The target was a CsbD-like domain-containing protein from Sandaracinus amylolyticus, or possibly one domain of it: MTWDDIAARWRQLKGQVKTEFGKLDDDTFDAIGGDRERLVAALEEKYGYPKEHAVQRVDSWVSRLDLRSRPASATATT

The starting design was a 75-residue minibinder: SVKPMIRMLYKIGYTIVKKLAKEIEEYLEKKLGKEEAKILAKKIEDAMLLAMEKIIERIEERLLRRERRRKGRNN

Predicted structure:
């Protein structure tokens, strides 16, 4: 799933985002707007993660999204 | 305070997870081959990162409770 796909579906993903990143309030969720760099910055601020950690956590979450939706990257395993 | 300590724990923990994942990948390469080892080691790395996050969150919660108790008694 690309970040363009995530941005297009950002409101639809709200439940999953809040479950995954419980410290993100509604205002922070809206401000991110599906932007990868803004999500990374929010994790740094709200969780105290160093940048490399926050980046990996975001990428790991996106990888799991591909298992629940129609993922473009999951076809590489077949 | 608690915040700088927690940030340091995440930094140390992340470094440890990356090192362990590299060693696990090298071990798995001997058993599975290069491509399969990389994929499985990545899954293990991500699981270790999440586990480390849960542990540090519990440490943070306990430290914040102790800080509040000390401040409450001194006030």
């Amino acid at each position: 799933m690309t970040w363009d796909d995530i941005a297009a579906r950002w409101r639809q993903l709200k439940g999953q985002v809040k479950t995954e990143f419980g410290k993100l309030d509604d205002d922070t969720f809206d401000a991110i707007g599906g932007d990868r760099e803004r999500l990374v910055a929010a994790l740094e601020e709200k969780y105290g993660y160093p940048k490399e950690h926050a980046v990996q956590r975001v990428d790991s979450w996106v990888s799991r999204l591909d298992l629940r939706s129609r993922p473009a990257s999951a076809t590489a395993t077949t | 305070s608690v915040k700088p300590m927690i940030r340091m724990l995440y930094k140390i923990g992340y470094t440890i997870v990356k090192k362990l994942a590299k060693e696990i990948e090298e071990y798995l390469e001997k058993k599975l081959g290069k491509e399969e080892a990389k994929i499985l080691a990545k899954k293990i790395e991500d699981a270790m990162l999440l586990a480390m996050e849960k542990i540090i969150e519990r440490i943070e919660e306990r430290l914040l409770r102790r800080e509040r108790r000390r401040k409450g008694r001194n006030n």

The site comprised the target's helical residues E44, E45, Y47, E52, H53, Q56, R57 and S60 and its loop residues K23, G48, Y49 and P50. The binder faced it with two helices, and the starting design served as the first reference. All structures and binding effects described here were computed, and none was tested experimentally.

## Variant 1

Y10K + K43Q + L49I was computed to be strongly unfavorable. Binder Y10, on helix 1, had rested against target G48, Y49, P50 and H53, and binder L49, on helix 2, against target H53 and Q56. No reliable pose remained. Losing the ring or reshaping the leucine probably mattered more than changing K43, which had no stable contact.

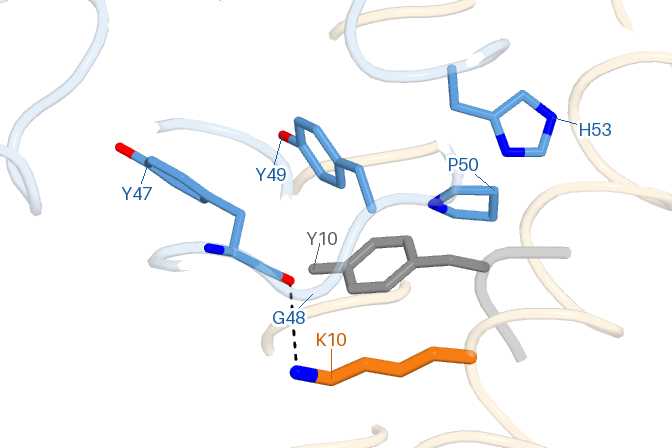
Y10K near target Y47, G48, Y49, P50 and H53, with the old side chain gray, the new one orange and target residues blue. Throughout, dashed lines are the polar contacts of just the one model drawn; only those that persist from model to model count as bonds in the text.

## Variant 2

With L49T + E57Y, the modelled interaction became much weaker and the binder's placement uncertain. Threonine is shorter and more polar than leucine and may have covered target H53 and Q56 poorly. Binder E57 had only grazed target Y47 and Y49.

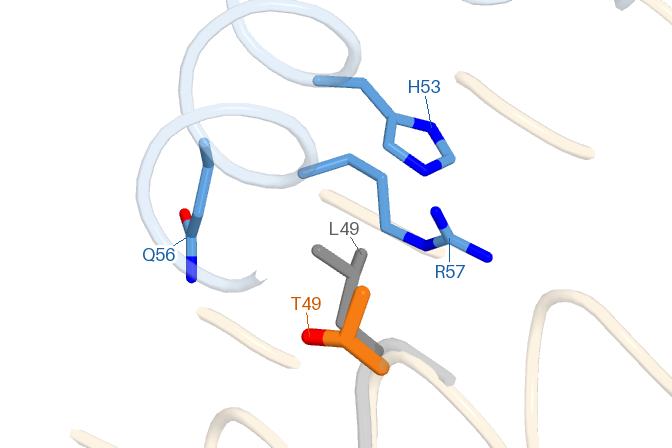
L49T, overlaid on the reference pose, near target H53, Q56 and R57.

## Variant 3

I6V + L50Y outperformed the reference in silico and replaced it. Binder V6 gained a faint contact with target Y47, but Y50 gave up the leucine's contact with target R57, and binder E53 lost its hydrogen bond to target Y49. These contacts did not explain the gain.

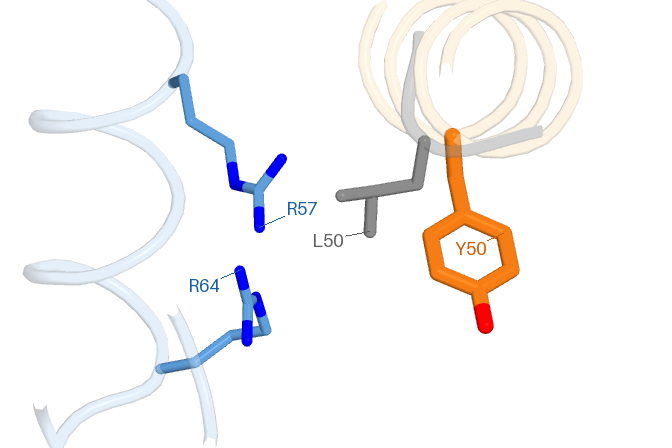
L50Y near target R57 and R64.

## Variant 4

D46H + L49E was predicted to be highly deleterious, and no dependable complex emerged. Binder D46 had lain at the fringe of target Q56 and S60. Glutamate at 49 put a charge where leucine had covered target H53 and Q56, a plausible cost because burying a carboxylate strips away its water.

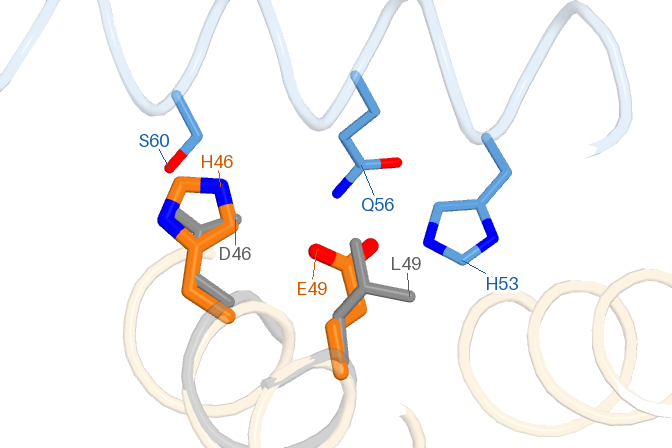
D46H + L49E, overlaid on the reference pose, near target H53, Q56 and S60.

## Variant 5

V6A + Y14N underperformed badly in silico. Binder Y14 had lain against target E52, H53 and Q56 and hydrogen-bonded to Q56, whereas V6 had been marginal. Asparagine can form hydrogen bonds but lacks the ring's reach and surface, which may explain why no convincing pose was found.

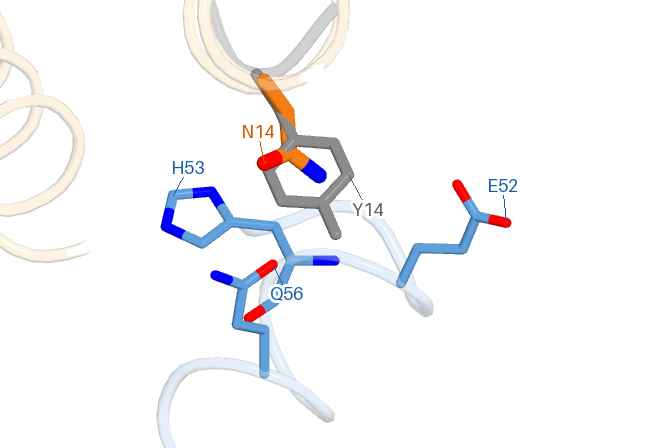
Y14N, overlaid on the reference pose, near target E52, H53 and Q56.

## Variant 6

For V6L + E53D, the computed effect was very unfavorable, with no trustworthy placement. Binder E53 had nestled among target Y49, H53 and R57, hydrogen-bonding to the histidine and forming a salt bridge with the arginine. Aspartate kept the charge but, one methylene shorter, may have fallen short of these partners. The larger residue at 6 could also have contributed.

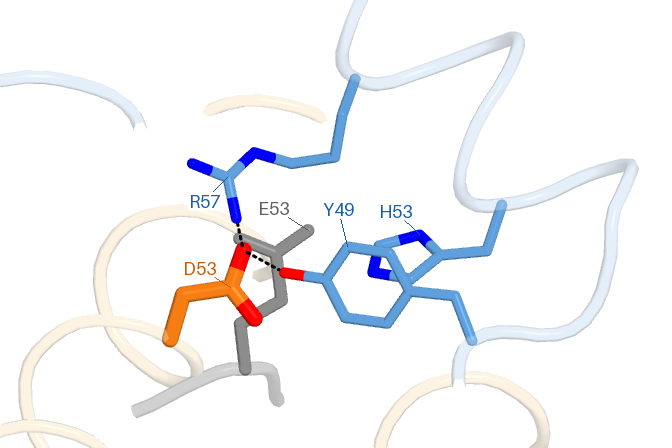
E53D near target Y49, H53 and R57.

## Variant 7

K3V + K18N + E60H greatly weakened the modelled interaction and left the pose unresolved. Binder K3 had hydrogen-bonded to the backbone of target E45, and binder E60 had paired with target K23. Valine cannot donate a side-chain hydrogen bond and histidine offers no negative charge, so both links were presumably forfeited. Binder K18 had only brushed target Q56.

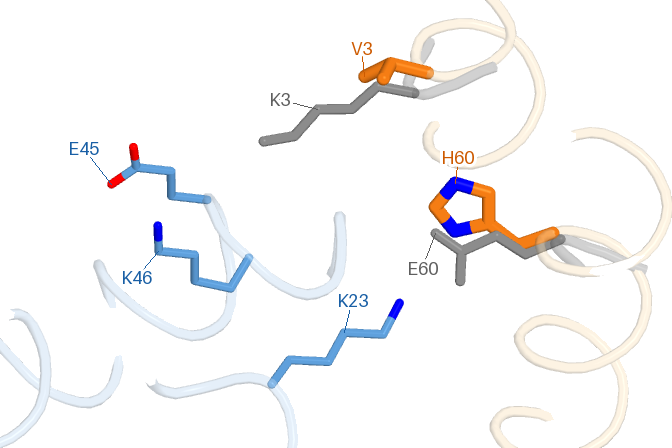
K3V + E60H, overlaid on the reference pose, near target K23, E45 and K46.

## Variant 8

K18M + L49R + E53K fell far below the reference in silico. Lysine reversed the charge that had paired with target R57, and arginine replaced the leucine beside target H53 and Q56. Repulsion from the target's arginine was a likely reason that no credible pose formed.

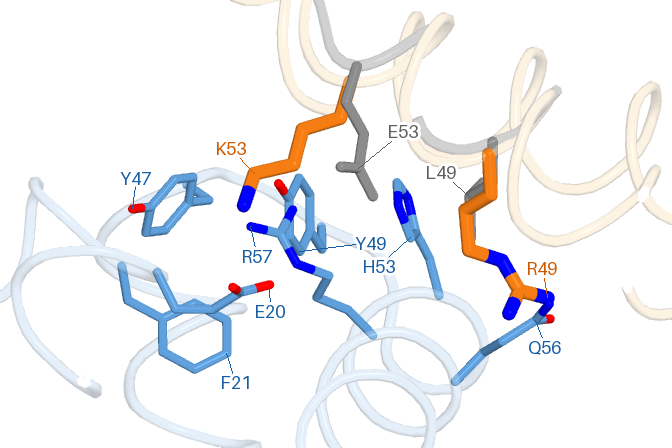
E53K + L49R, overlaid on the reference pose, near target Y47, Y49, H53, Q56 and R57.

## Variant 9

K3W + D46N was predicted to be severely deleterious, leaving no well-defined complex. Tryptophan replaced the flexible amine that had reached the backbone of target E45, while asparagine removed a charge near target Q56 and S60. Either polar change could have been responsible.

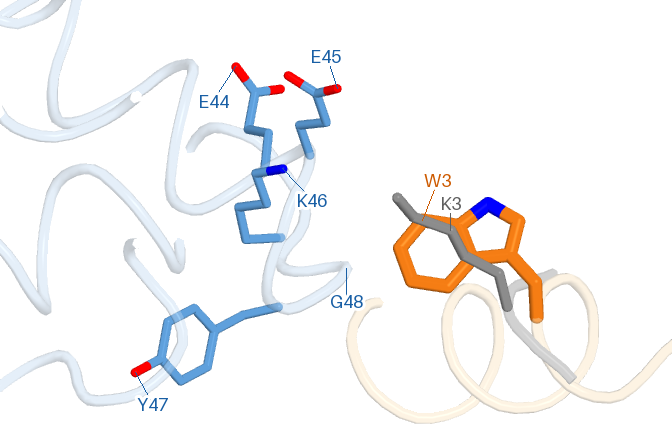
K3W, overlaid on the reference pose, near target E44, E45, K46, Y47 and G48.

## Variant 10

Y14W + K42T + Y50E strengthened the modelled interaction, and this variant became the reference. Binder W14 kept the tyrosine's contacts with target E52, H53 and Q56, extended to P50, and hydrogen-bonded to E52 instead of Q56. Binder T42 lost a glancing contact with target Q56, and E50, like Y50, had no lasting partner. The broader ring was a plausible source of the gain, although it was not tested alone.

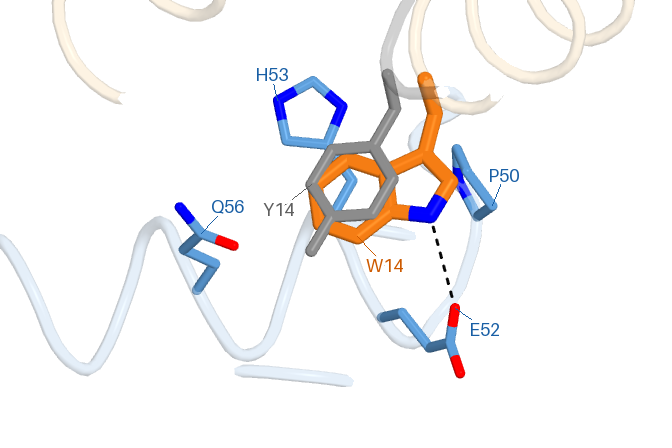
Y14W near target P50, E52, H53 and Q56.

## Variant 11

R7K + L49I + E57D was computed to be highly unfavorable, and its pose was unreliable. Binder R7 had hydrogen-bonded to the backbone of target E44 and E45 and lain against G48, while binder L49 had covered target Q56. All three edits were conservative, but lysine lacks arginine's multiple donors and isoleucine branches nearer the backbone, so shape may have mattered.

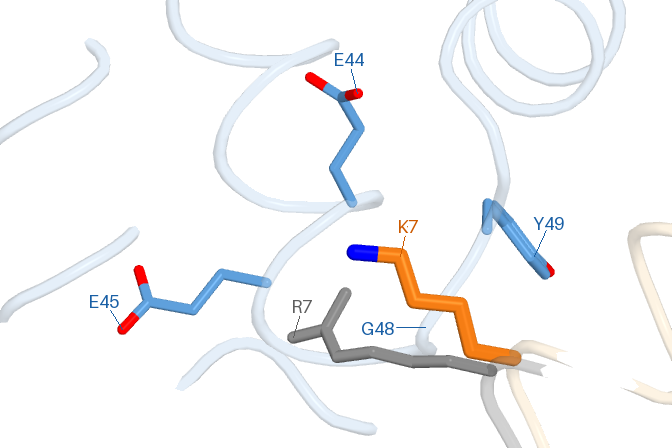
R7K near target E44, E45, G48 and Y49.

## Variant 12

K18R + E53V + E57Y underperformed by a wide margin in silico, without settling on the target. Valine could reproduce neither binder E53's hydrogen bond to target H53 nor its salt bridge with target R57. That seemed the likeliest cause, since binder K18 and E57 had been peripheral.

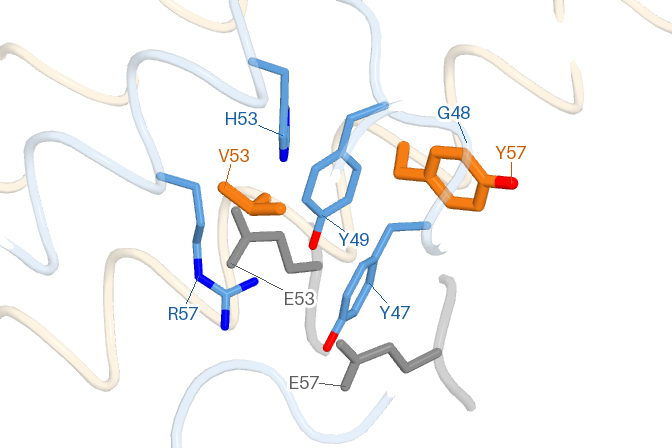
E53V + E57Y near target Y47, G48, Y49, H53 and R57.

## Variant 13

With K18A + E45V + L49F, predicted binding dropped sharply and no clear pose survived. All three binder positions had bordered target Q56: K18 lightly, E45 through a hydrogen bond and L49 through packing. Phenylalanine may have been too bulky there, or valine too short.

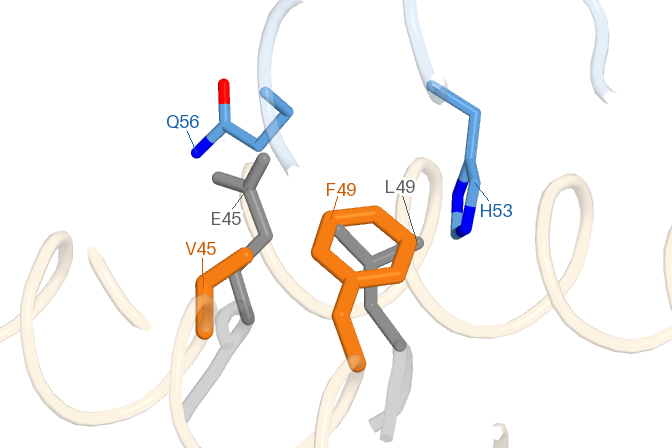
L49F + E45V near target H53 and Q56.

## Variant 14

E45L + E57I was predicted to be beneficial and was carried forward as the reference. Binder L45 leaned against target Q56 in place of the earlier hydrogen bond, and I57 lost a faint contact with target Y47.

Elsewhere, binder R7 gained a salt bridge with target E45, binder Y10 reached target Y47, and binder D46 hydrogen-bonded to target S60, while binder E53 let go of target H53. The gain may therefore have reflected a resettling of the interface, and neither edit could be credited alone.

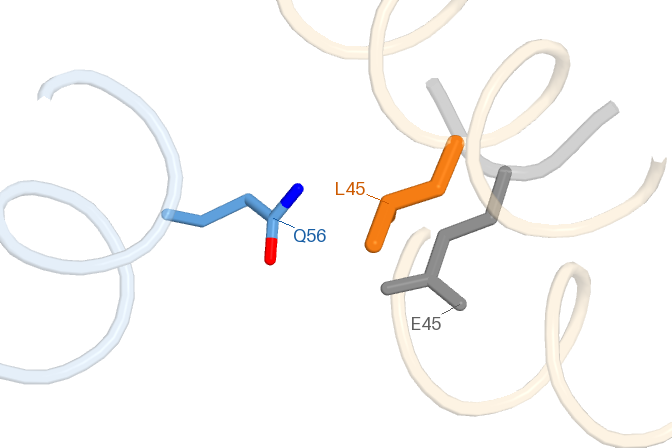
E45L near target Q56.

## Variant 15

The computed effect of L45V + D46N + L49G was strongly unfavorable, with the binding mode left in doubt. Both binder leucines had enclosed target Q56, and binder D46 had hydrogen-bonded to target Q56 and S60. Shrinking the leucines probably uncovered this patch, and glycine may also have loosened helix 2.

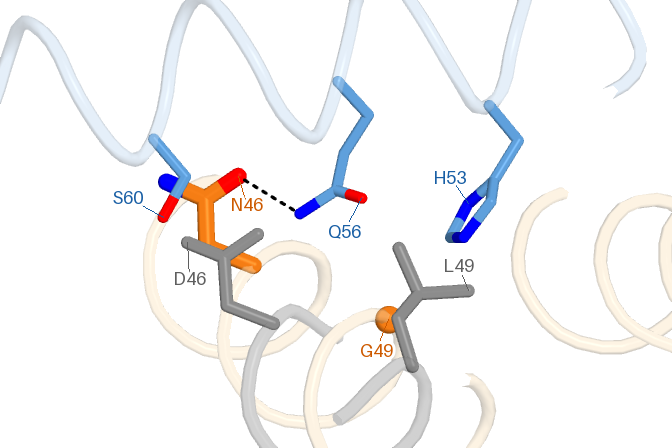
D46N + L49G near target H53, Q56 and S60.

## Variant 16

Y10F + M52I + E53F made the modelled interaction far weaker and yielded no secure pose. Binder E53 had been lying against target Y47 and Y49, with a hydrogen bond to Y49 and a salt bridge to R57, neither possible for phenylalanine. Binder Y10 lost only its hydroxyl and M52 had just skimmed target H53, making position 53 the leading suspect.

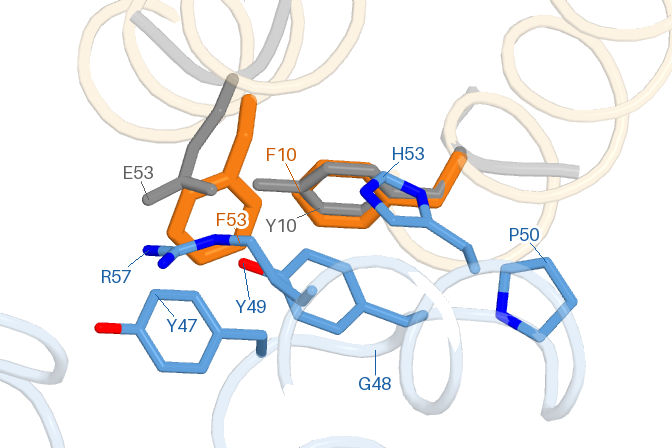
E53F + Y10F, overlaid on the reference pose, near target Y47, G48, Y49, P50, H53 and R57.

## Variant 17

V6I + R7H underperformed the reference in silico. Binder H7 hydrogen-bonded to the backbone of target G48 and met P50, but gave up the arginine's backbone bond to target E44 and salt bridge with target E45. Binder Y10 also lost target Y47, which I6, like V6, merely grazed. The shorter, mostly neutral histidine apparently suited this acidic edge less well.

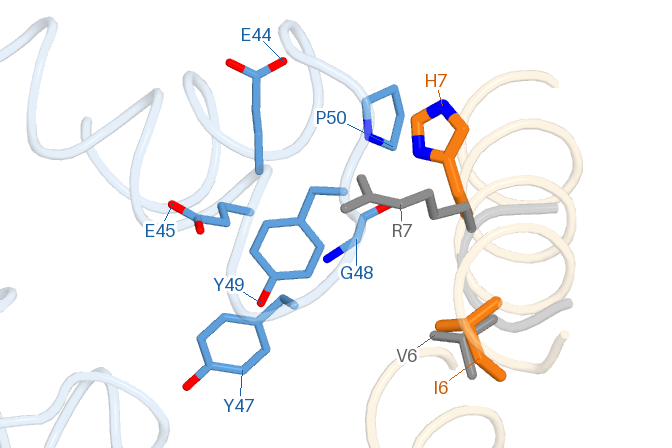
R7H + V6I near target E44, E45, Y47, G48, Y49 and P50.

## Variant 18

Y10K + W14Y was predicted to be very deleterious, and the binder found no reliable position. Binder Y10 had spanned target Y47, G48, Y49 and H53, and W14 had covered target P50, E52, H53 and Q56. Earlier references had docked with tyrosine at 14, so losing the ring at 10 was the more probable cause.

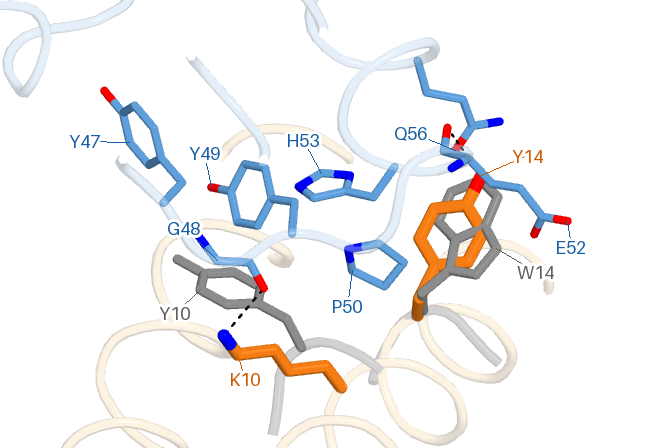
W14Y + Y10K near target Y47, G48, Y49, P50, E52, H53 and Q56.

## The resulting design

Variant 14 was the best overall, differing from the start by I6V + Y14W + K42T + E45L + L50E + E57I. Its interface was modelled with confidence, and its predicted binding was far better than that of the starting design.

Its sequence was: SVKPMVRMLYKIGWTIVKKLAKEIEEYLEKKLGKEEAKILATKILDAMLEAMEKIIIRIEERLLRRERRRKGRNN

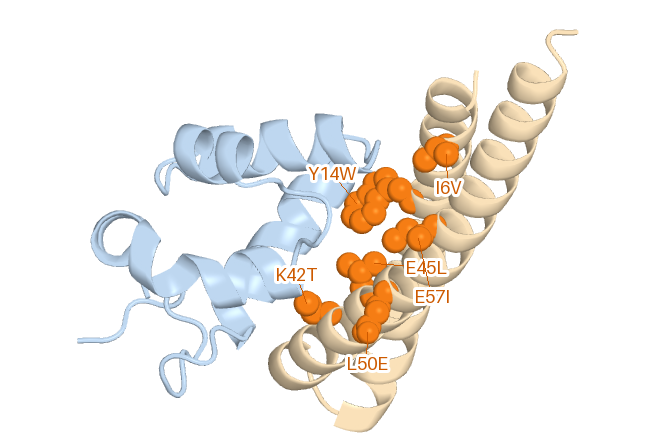
The final complex, with the target pale blue, the binder pale orange and side chains that differ from the start as orange spheres.

Because edits always came in combination, the preferences at individual positions remained inferences. On binder helix 1, the predictions favored aromatic rings, Y10 and W14, over target Y47 through Q56, and long basic side chains, K3 and R7, beside target E44 and E45. On helix 2, they favored leucines at 45 and 49 around target Q56, D46 bonding to target Q56 and S60, and glutamates at 53 and 60 pairing with target R57 and K23. Binder positions 42, 50 and 57 needed no steady contact.

The predictions argued against exchanging the rings for polar side chains, shortening R7, or removing the charges at 3, 46 and 60. Above all, they favored keeping binder L49 and E53, since every variant that altered either, even conservatively, was computed to bind far more weakly.